# Fitting a nanobody around a loop tryptophan on a putative redoxin

The most distinctive residue at this site is a tryptophan in a target loop, with an arginine next to it and helices nearby carrying both nonpolar and charged side chains. The target is a putative redoxin from Actinomycetes, possibly a single domain of it, and the binder is a 117-residue nanobody.

Target sequence: MDSTQTPTVTLITKPGCHLCTLARDVVVRVTGELGVGFEEQSLPDIADPDPMWWEQIPVTLIDGETHDYWRVSERRLRSELSQRMGTARSA

Starting nanobody: QVQLQESGGGLVQAGGSLRLSCKASGITLSDYLTTWYRQAPGKERELVALIDDESTIFTVDSVKGRFTISRDNVQNTVYLEMNNLKPEDTAVYYCNAFSYATDDEYWGQGTQVTVSS

The predicted pose of the binder on its target:
Amino acid sequence: MDSTQTPTVTLITKPGCHLCTLARDVVVRVTGELGVGFEEQSLPDIADPDPMWWEQIPVTLIDGETHDYWRVSERRLRSELSQRMGTARSA
Amino acid sequence: QVQLQESGGGLVQAGGSLRLSCKASGITLSDYLTTWYRQAPGKERELVALIDDESTIFTVDSVKGRFTISRDNVQNTVYLEMNNLKPEDTAVYYCNAFSYATDDEYWGQGTQVTVSS
Repeated sequence: MDSTQTPTVTLITKPGCHLCTLARDVVVRVTGELGVGFEEQSLPDIADPDPMWWEQIPVTLIDGETHDYWRVSERRLRSELSQRMGTARSA
Repeated sequence: QVQLQESGGGLVQAGGSLRLSCKASGITLSDYLTTWYRQAPGKERELVALIDDESTIFTVDSVKGRFTISRDNVQNTVYLEMNNLKPEDTAVYYCNAFSYATDDEYWGQGTQVTVSS
């Protein structure tokens, strides 16, 4: 019943990254509030990563597609995820 | 109220130099992630360089060694020093300021850089 049709947000990070800490706080909060999947991947541990990611950390992906990099806006992330979940507004 | 004002663009021959300025009013840029973007006609806007609130700097590989970003906290201004300019650098350059603390984002209106061969 609880379908996996909701989007998944992936945050690509690396150790010791200040910008990654700031982005993680936003992504964790938004995905938790919307009930969508969240995963974090450490770039040094990824096999065959997109080579652009080394210059773009942190990278925010939604269902494998780049949403933003270097920063992430709470309002823009929430808006994009809500659109992917359909047209119905919660109420 | 909040304004980012870019300046320093213009027409320059290949190999030349320009310094772009992004002067802010209504916000303190040292609290912001400030990014230079550029957009050529018919192309997507792309990042060029950024400086964050801890003065960490990043510059994309295509301009590394030629472009340098910096911030003057007294003048509340972020600069982009552009050296050894090439025709492919021709674009409108935009300043962007983003704050995680407020989720606010501001854009300047852009300044045209044109590099002739």

All structures and binding effects here were computed rather than measured, so they may be mistaken. Numbering runs sequentially along each chain, without an antibody scheme. Each trial mutated the binder and was compared with the baseline, the best design up to then.

## Around the target's W70 and R71

Trial 1 was E105D in CDR3, where the glutamate formed salt bridges with target R71 and R76. The prediction was that the target would find this mutant a looser partner. The aspartate kept R71 but lost R76, and CDR2 lost its packing on target H18 and L19. With the charge unchanged, the shorter side chain probably could not span both arginines.

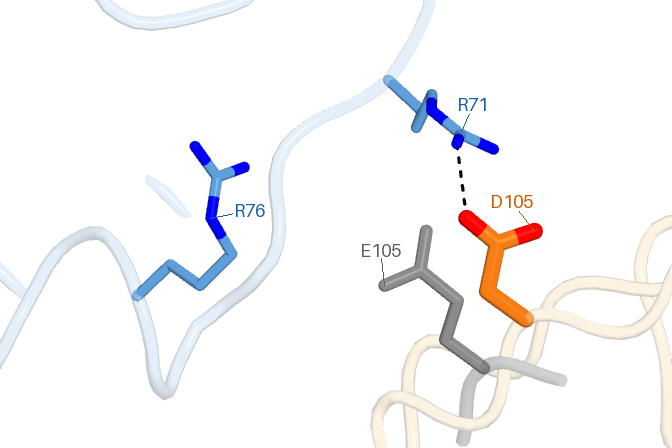
E105D beside target R71 and R76, with the old side chain gray, the new one orange and target residues blue. Throughout, dashed lines are the polar contacts of just the one model drawn; the discussion ignores those that don't recur across predictions.

Trial 2 was L33I in CDR1, where the leucine rested against target R71. Against the baseline, it was predicted to make a better binder, and it was carried forward. The isoleucine lay on target W70 instead. Binder T35 and Y37 also settled onto W70, with Y37 adding a hydrogen bond, while CDR2 lost packing on target H18 and L19. The changed shape seemed to gather the binder around the broad indole ring.

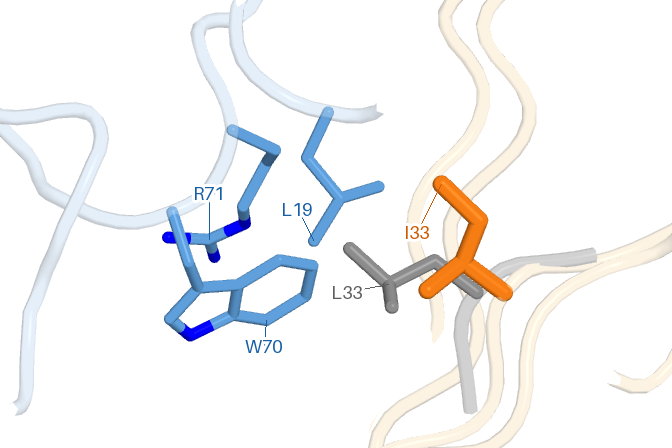
L33I with target L19, W70 and R71.

## The helix and loop pocket, and neighboring CDR2

Trial 3 was Y100W in CDR3. The tyrosine nestled against target L22, V26 and R71 and hydrogen-bonded to the backbone of V72. Introducing tryptophan sharply decreased the predicted affinity. No reliable binding pose emerged, so it is only an inference that the double ring was too bulky for this pocket.

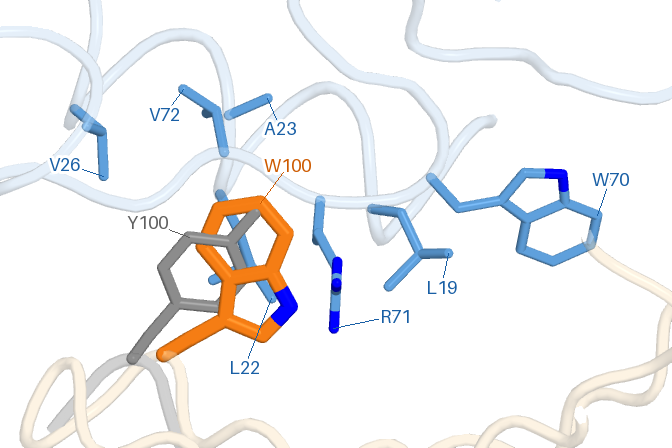
Y100W with target L19, L22, A23, V26, W70, R71 and V72.

Trial 4, Y100V, replaced the same tyrosine with a small branched residue. This appeared to leave the modelled affinity much lower. Valine reached only target L22. Binder I33, T35 and Y37 gave up contacts with W70, and new ones formed at target H18 and L19. Valine was nonpolar but probably too short to fill the space between helix and loop.

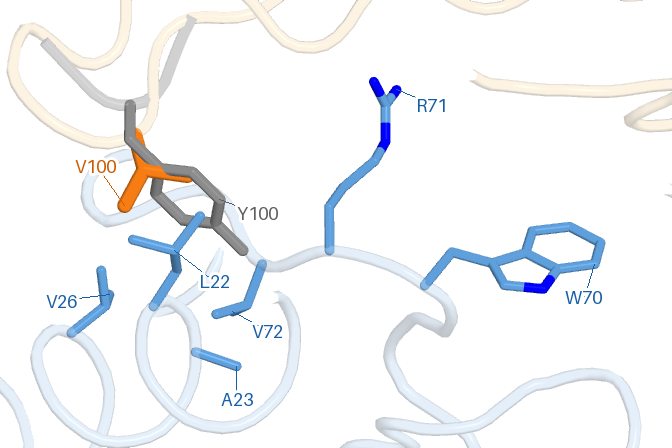
Y100V with target L22, A23, V26, W70, R71 and V72.

Trial 5 was D52S in CDR2, where the aspartate only grazed target H18 and L19. With serine engineered in, the target was expected to find the binder a looser partner. Serine made no lasting contact, and binder I33 and Y37 slipped off target W70, although F58 moved onto it. Shrinking this side chain may have unsettled the neighboring packing.

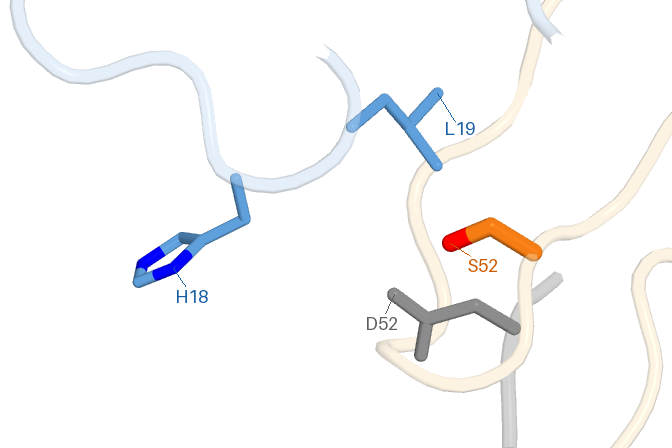
D52S near target H18 and L19.

Trial 6 was L50F, also in CDR2, where the leucine touched both target L19 and W70. It was predicted to make a poorer binder than the baseline. Phenylalanine kept only L19, and binder I33, T35 and Y37 lost contacts with W70 too. The rigid ring probably crowded a spot that leucine fitted neatly.

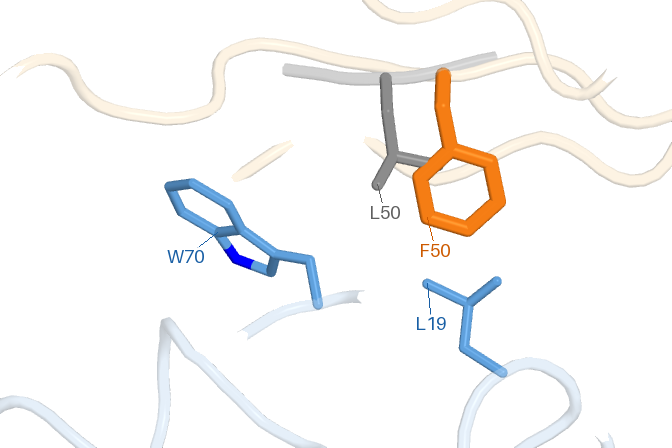
L50F with target L19 and W70.

Trial 7 was Y100F, removing the hydroxyl from the tyrosine that lay on target L22, V26 and R71 and bonded to the V72 backbone. The computed affinity stayed about the same, so tyrosine was kept. Phenylalanine packed against target L22, A23, R71 and V72 without that hydrogen bond. Some binder contacts shifted from W70 toward H18 and L19, much as with valine, so the difference between those mutants probably lay in how the ring filled the pocket.

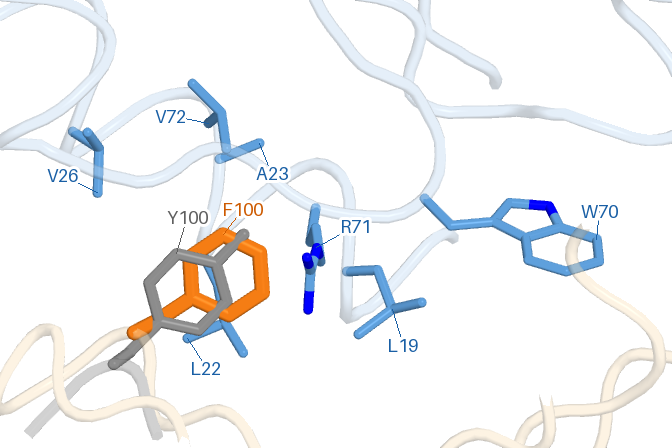
Y100F with target L19, L22, A23, V26, W70, R71 and V72.

Trial 8 was D52L, at the aspartate that skimmed target H18 and L19. It seemed to leave the predicted affinity higher, and it joined L33I in the baseline. Leucine itself merely brushed H18, while binder D61 gained packing on target E55. These contacts do not explain the gain well. Since serine had fared worse, losing the charge was not enough, and nonpolar bulk may have helped.

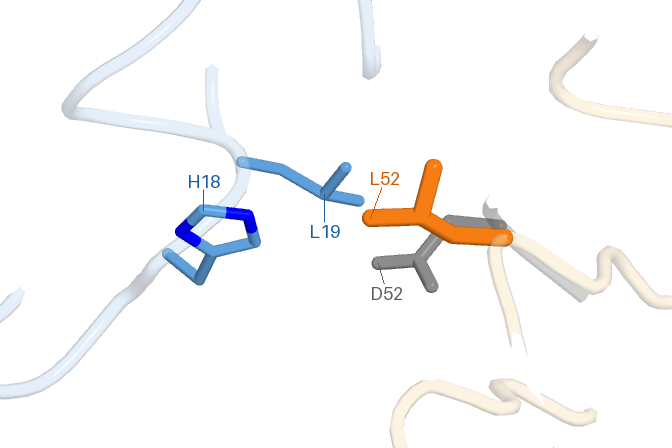
D52L near target H18 and L19.

Trial 9 tested Y100W on this new baseline, where the tyrosine contacted target L22, A23, V26, R71 and the V72 backbone. The target was predicted to find the mutant a far looser partner. This time tryptophan settled on L22, V26 and R71, but without the backbone bond. Binder L50 lost target L19 and binder D61 lost target E55, suggesting that the larger ring fitted only by displacing other parts of the interface.

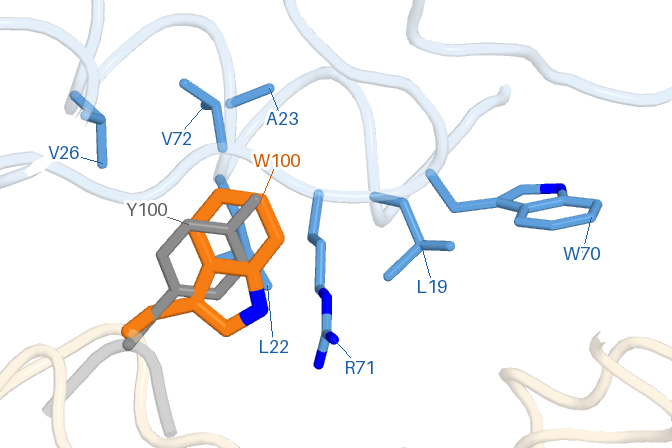
Y100W on the L33I/D52L baseline, with target L19, L22, A23, V26, W70, R71 and V72.

## The central loop and the rim

Trial 10 was N96Y at the base of CDR3, where the asparagine hardly reached target R71. It was predicted to make a better binder, and the baseline became L33I/D52L/N96Y. Tyrosine packed on target W70 and R71 and hydrogen-bonded to R71, which lost its hydrogen bond with binder Y37 and its salt bridge with binder E105. An aromatic ring with a polar tip suits adjacent tryptophan and arginine side chains, and that apparently outweighed the losses.

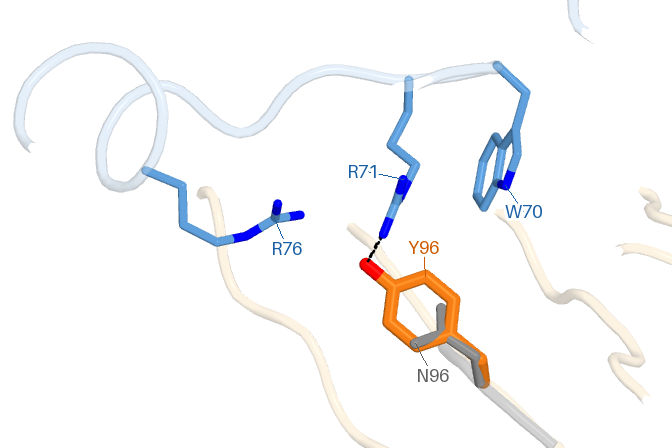
N96Y with target W70, R71 and R76.

Trial 11 was T56K in CDR2, where the threonine lay at the fringe of target H18. Introducing lysine left the predicted affinity essentially unchanged, and it was not adopted. Lysine leaned on H18, and binder L52 gained packing on target L19. Extra contact at this edge evidently counted for little.

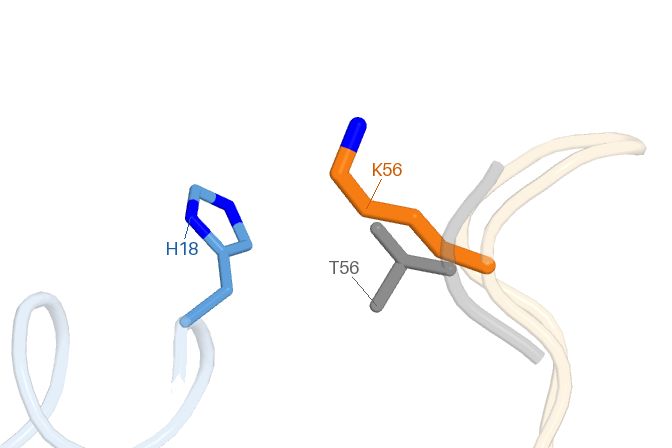
T56K beside target H18.

Trial 12 was F98Y in CDR3, where the phenylalanine lay across target R71 and S73. The modelled affinity seemed to stay about where it was, and so did the baseline. Tyrosine made the same contacts, and its hydroxyl apparently found no partner on the target.

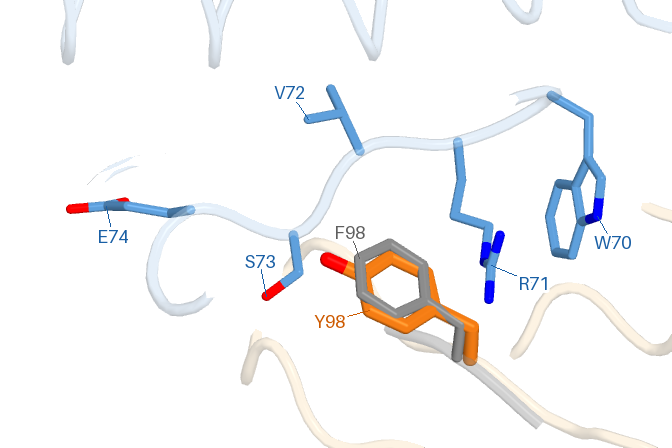
F98Y with target W70, R71, V72, S73 and E74.

Trial 13 was F58N in CDR2, where the ring rested on target E55. The target was expected to find this a much unchanged partner, so phenylalanine stayed. Asparagine left E55 and only skirted target L19, which binder T56 now packed against. Either the ring contributed little or the new contact made up for it.

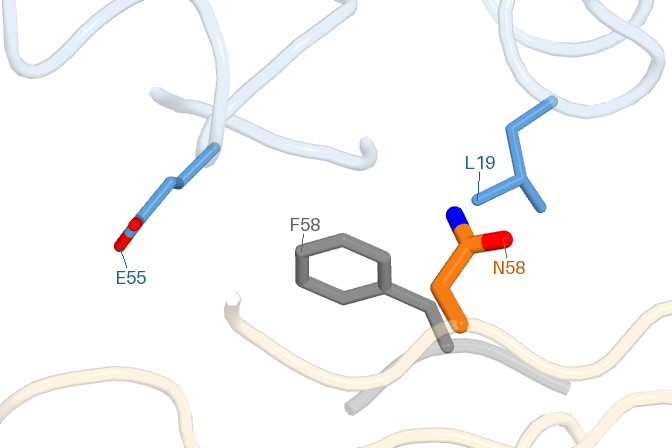
F58N with target L19 and E55.

Trial 14 was Y96Q, replacing the tyrosine that packed on target W70 and R71 and bonded to the latter. It was predicted to make a poorer binder than the baseline. Glutamine kept only W70, and binder L47 lost target Y69. Binder E105 regained its salt bridge with R71, and binder T102 added a backbone hydrogen bond to target R75, but these did not compensate. Like asparagine, this amide probably lacked the broad face needed to cover both loop residues.

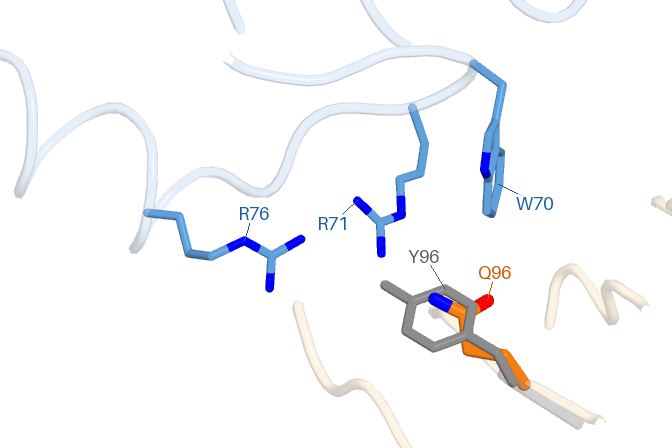
Y96Q with target W70, R71 and R76.

## The helix start, the pocket and the tryptophan

Trial 15 was D103I in CDR3. The aspartate hydrogen-bonded to target S73 and the backbone of E74 and R75, and formed a salt bridge with R75. Introducing isoleucine greatly decreased the predicted affinity, and no dependable pose was found. Backbone NH groups at the start of a helix welcome a carboxylate, so the aspartate was probably capping this helix, which isoleucine cannot do.

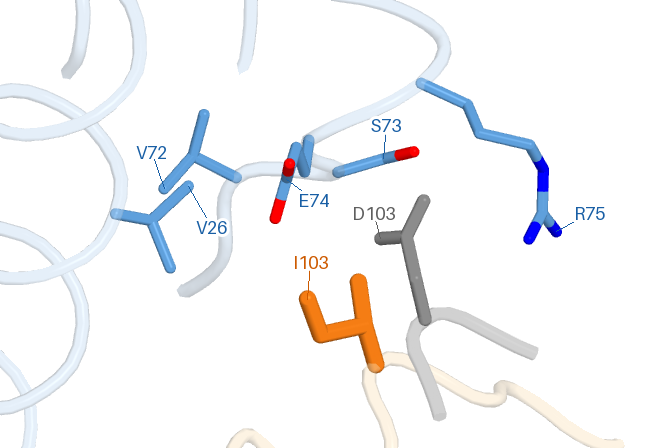
D103I with target V26, V72, S73, E74 and R75.

Trial 16 was Y100K, at the tyrosine surrounded by target L22, A23, V26, R71 and V72. It appeared to leave the computed affinity far lower. The complex could not be modelled with confidence, but a flexible positive side chain would plausibly be a poor match for a largely nonpolar pocket bordered by arginine.

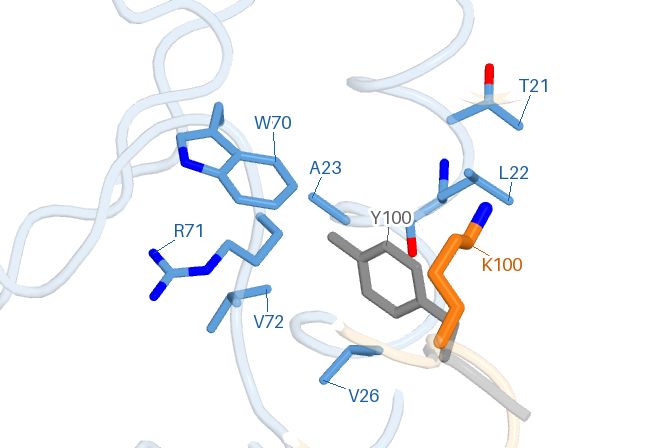
Y100K laid onto the baseline's pose, with target T21, L22, A23, V26, W70, R71 and V72.

Trial 17 was I33V, trimming the isoleucine that sat on target W70. The target was predicted to find this a looser partner. Valine still touched W70, while binder Y37 regained a hydrogen bond to target R71 and binder T56 met target L19. The contacts show no clear cause, though isoleucine may offer a useful combination of leucine's size and valine's branching.

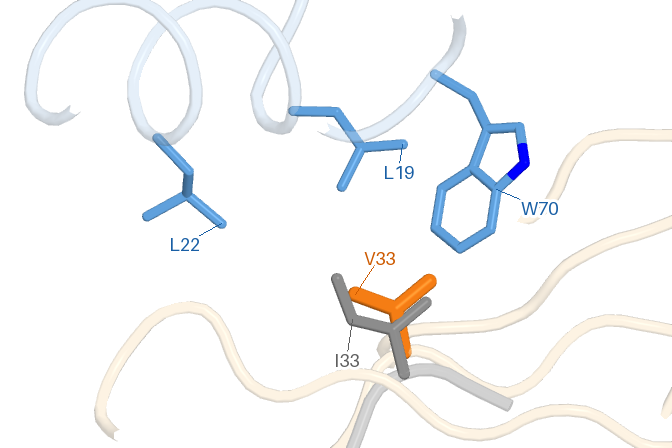
I33V with target L19, L22 and W70.

## What this target wants

The best design overall was L33I/D52L/N96Y, predicted to bind far better than the starting nanobody, with a confidently modelled interface.

Final nanobody: QVQLQESGGGLVQAGGSLRLSCKASGITLSDYITTWYRQAPGKERELVALILDESTIFTVDSVKGRFTISRDNVQNTVYLEMNNLKPEDTAVYYCYAFSYATDDEYWGQGTQVTVSS

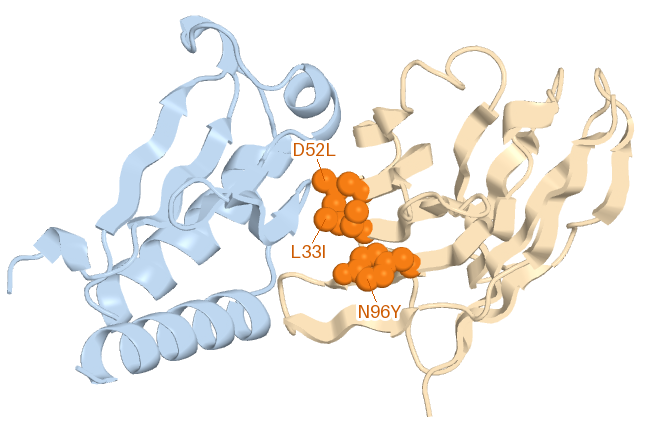
The final complex, with the target pale blue, the binder pale orange and the side chains that differ from the start as orange spheres.

The predictions favor a snug enclosure for target W70, built from binder I33, T35, Y37, L47 and L50, with a tyrosine at binder position 96 covering both W70 and R71. They favor a single aromatic ring, tyrosine or phenylalanine, at position 100, in the pocket between target L22 and V72. They also favor aspartate at 103 against target S73, E74 and R75, and glutamate at 105 to reach target R76. Leucine was preferred at 52 for less clear reasons, while binder positions 56, 58 and 98 tolerated the substitutions tried.

The predictions argue against tryptophan, valine or lysine at 100, a nonpolar residue in place of the aspartate at 103, and a bulky ring at 50. They also disfavor an amide at 96 and the smaller side chains tried at 33, 52 and 105.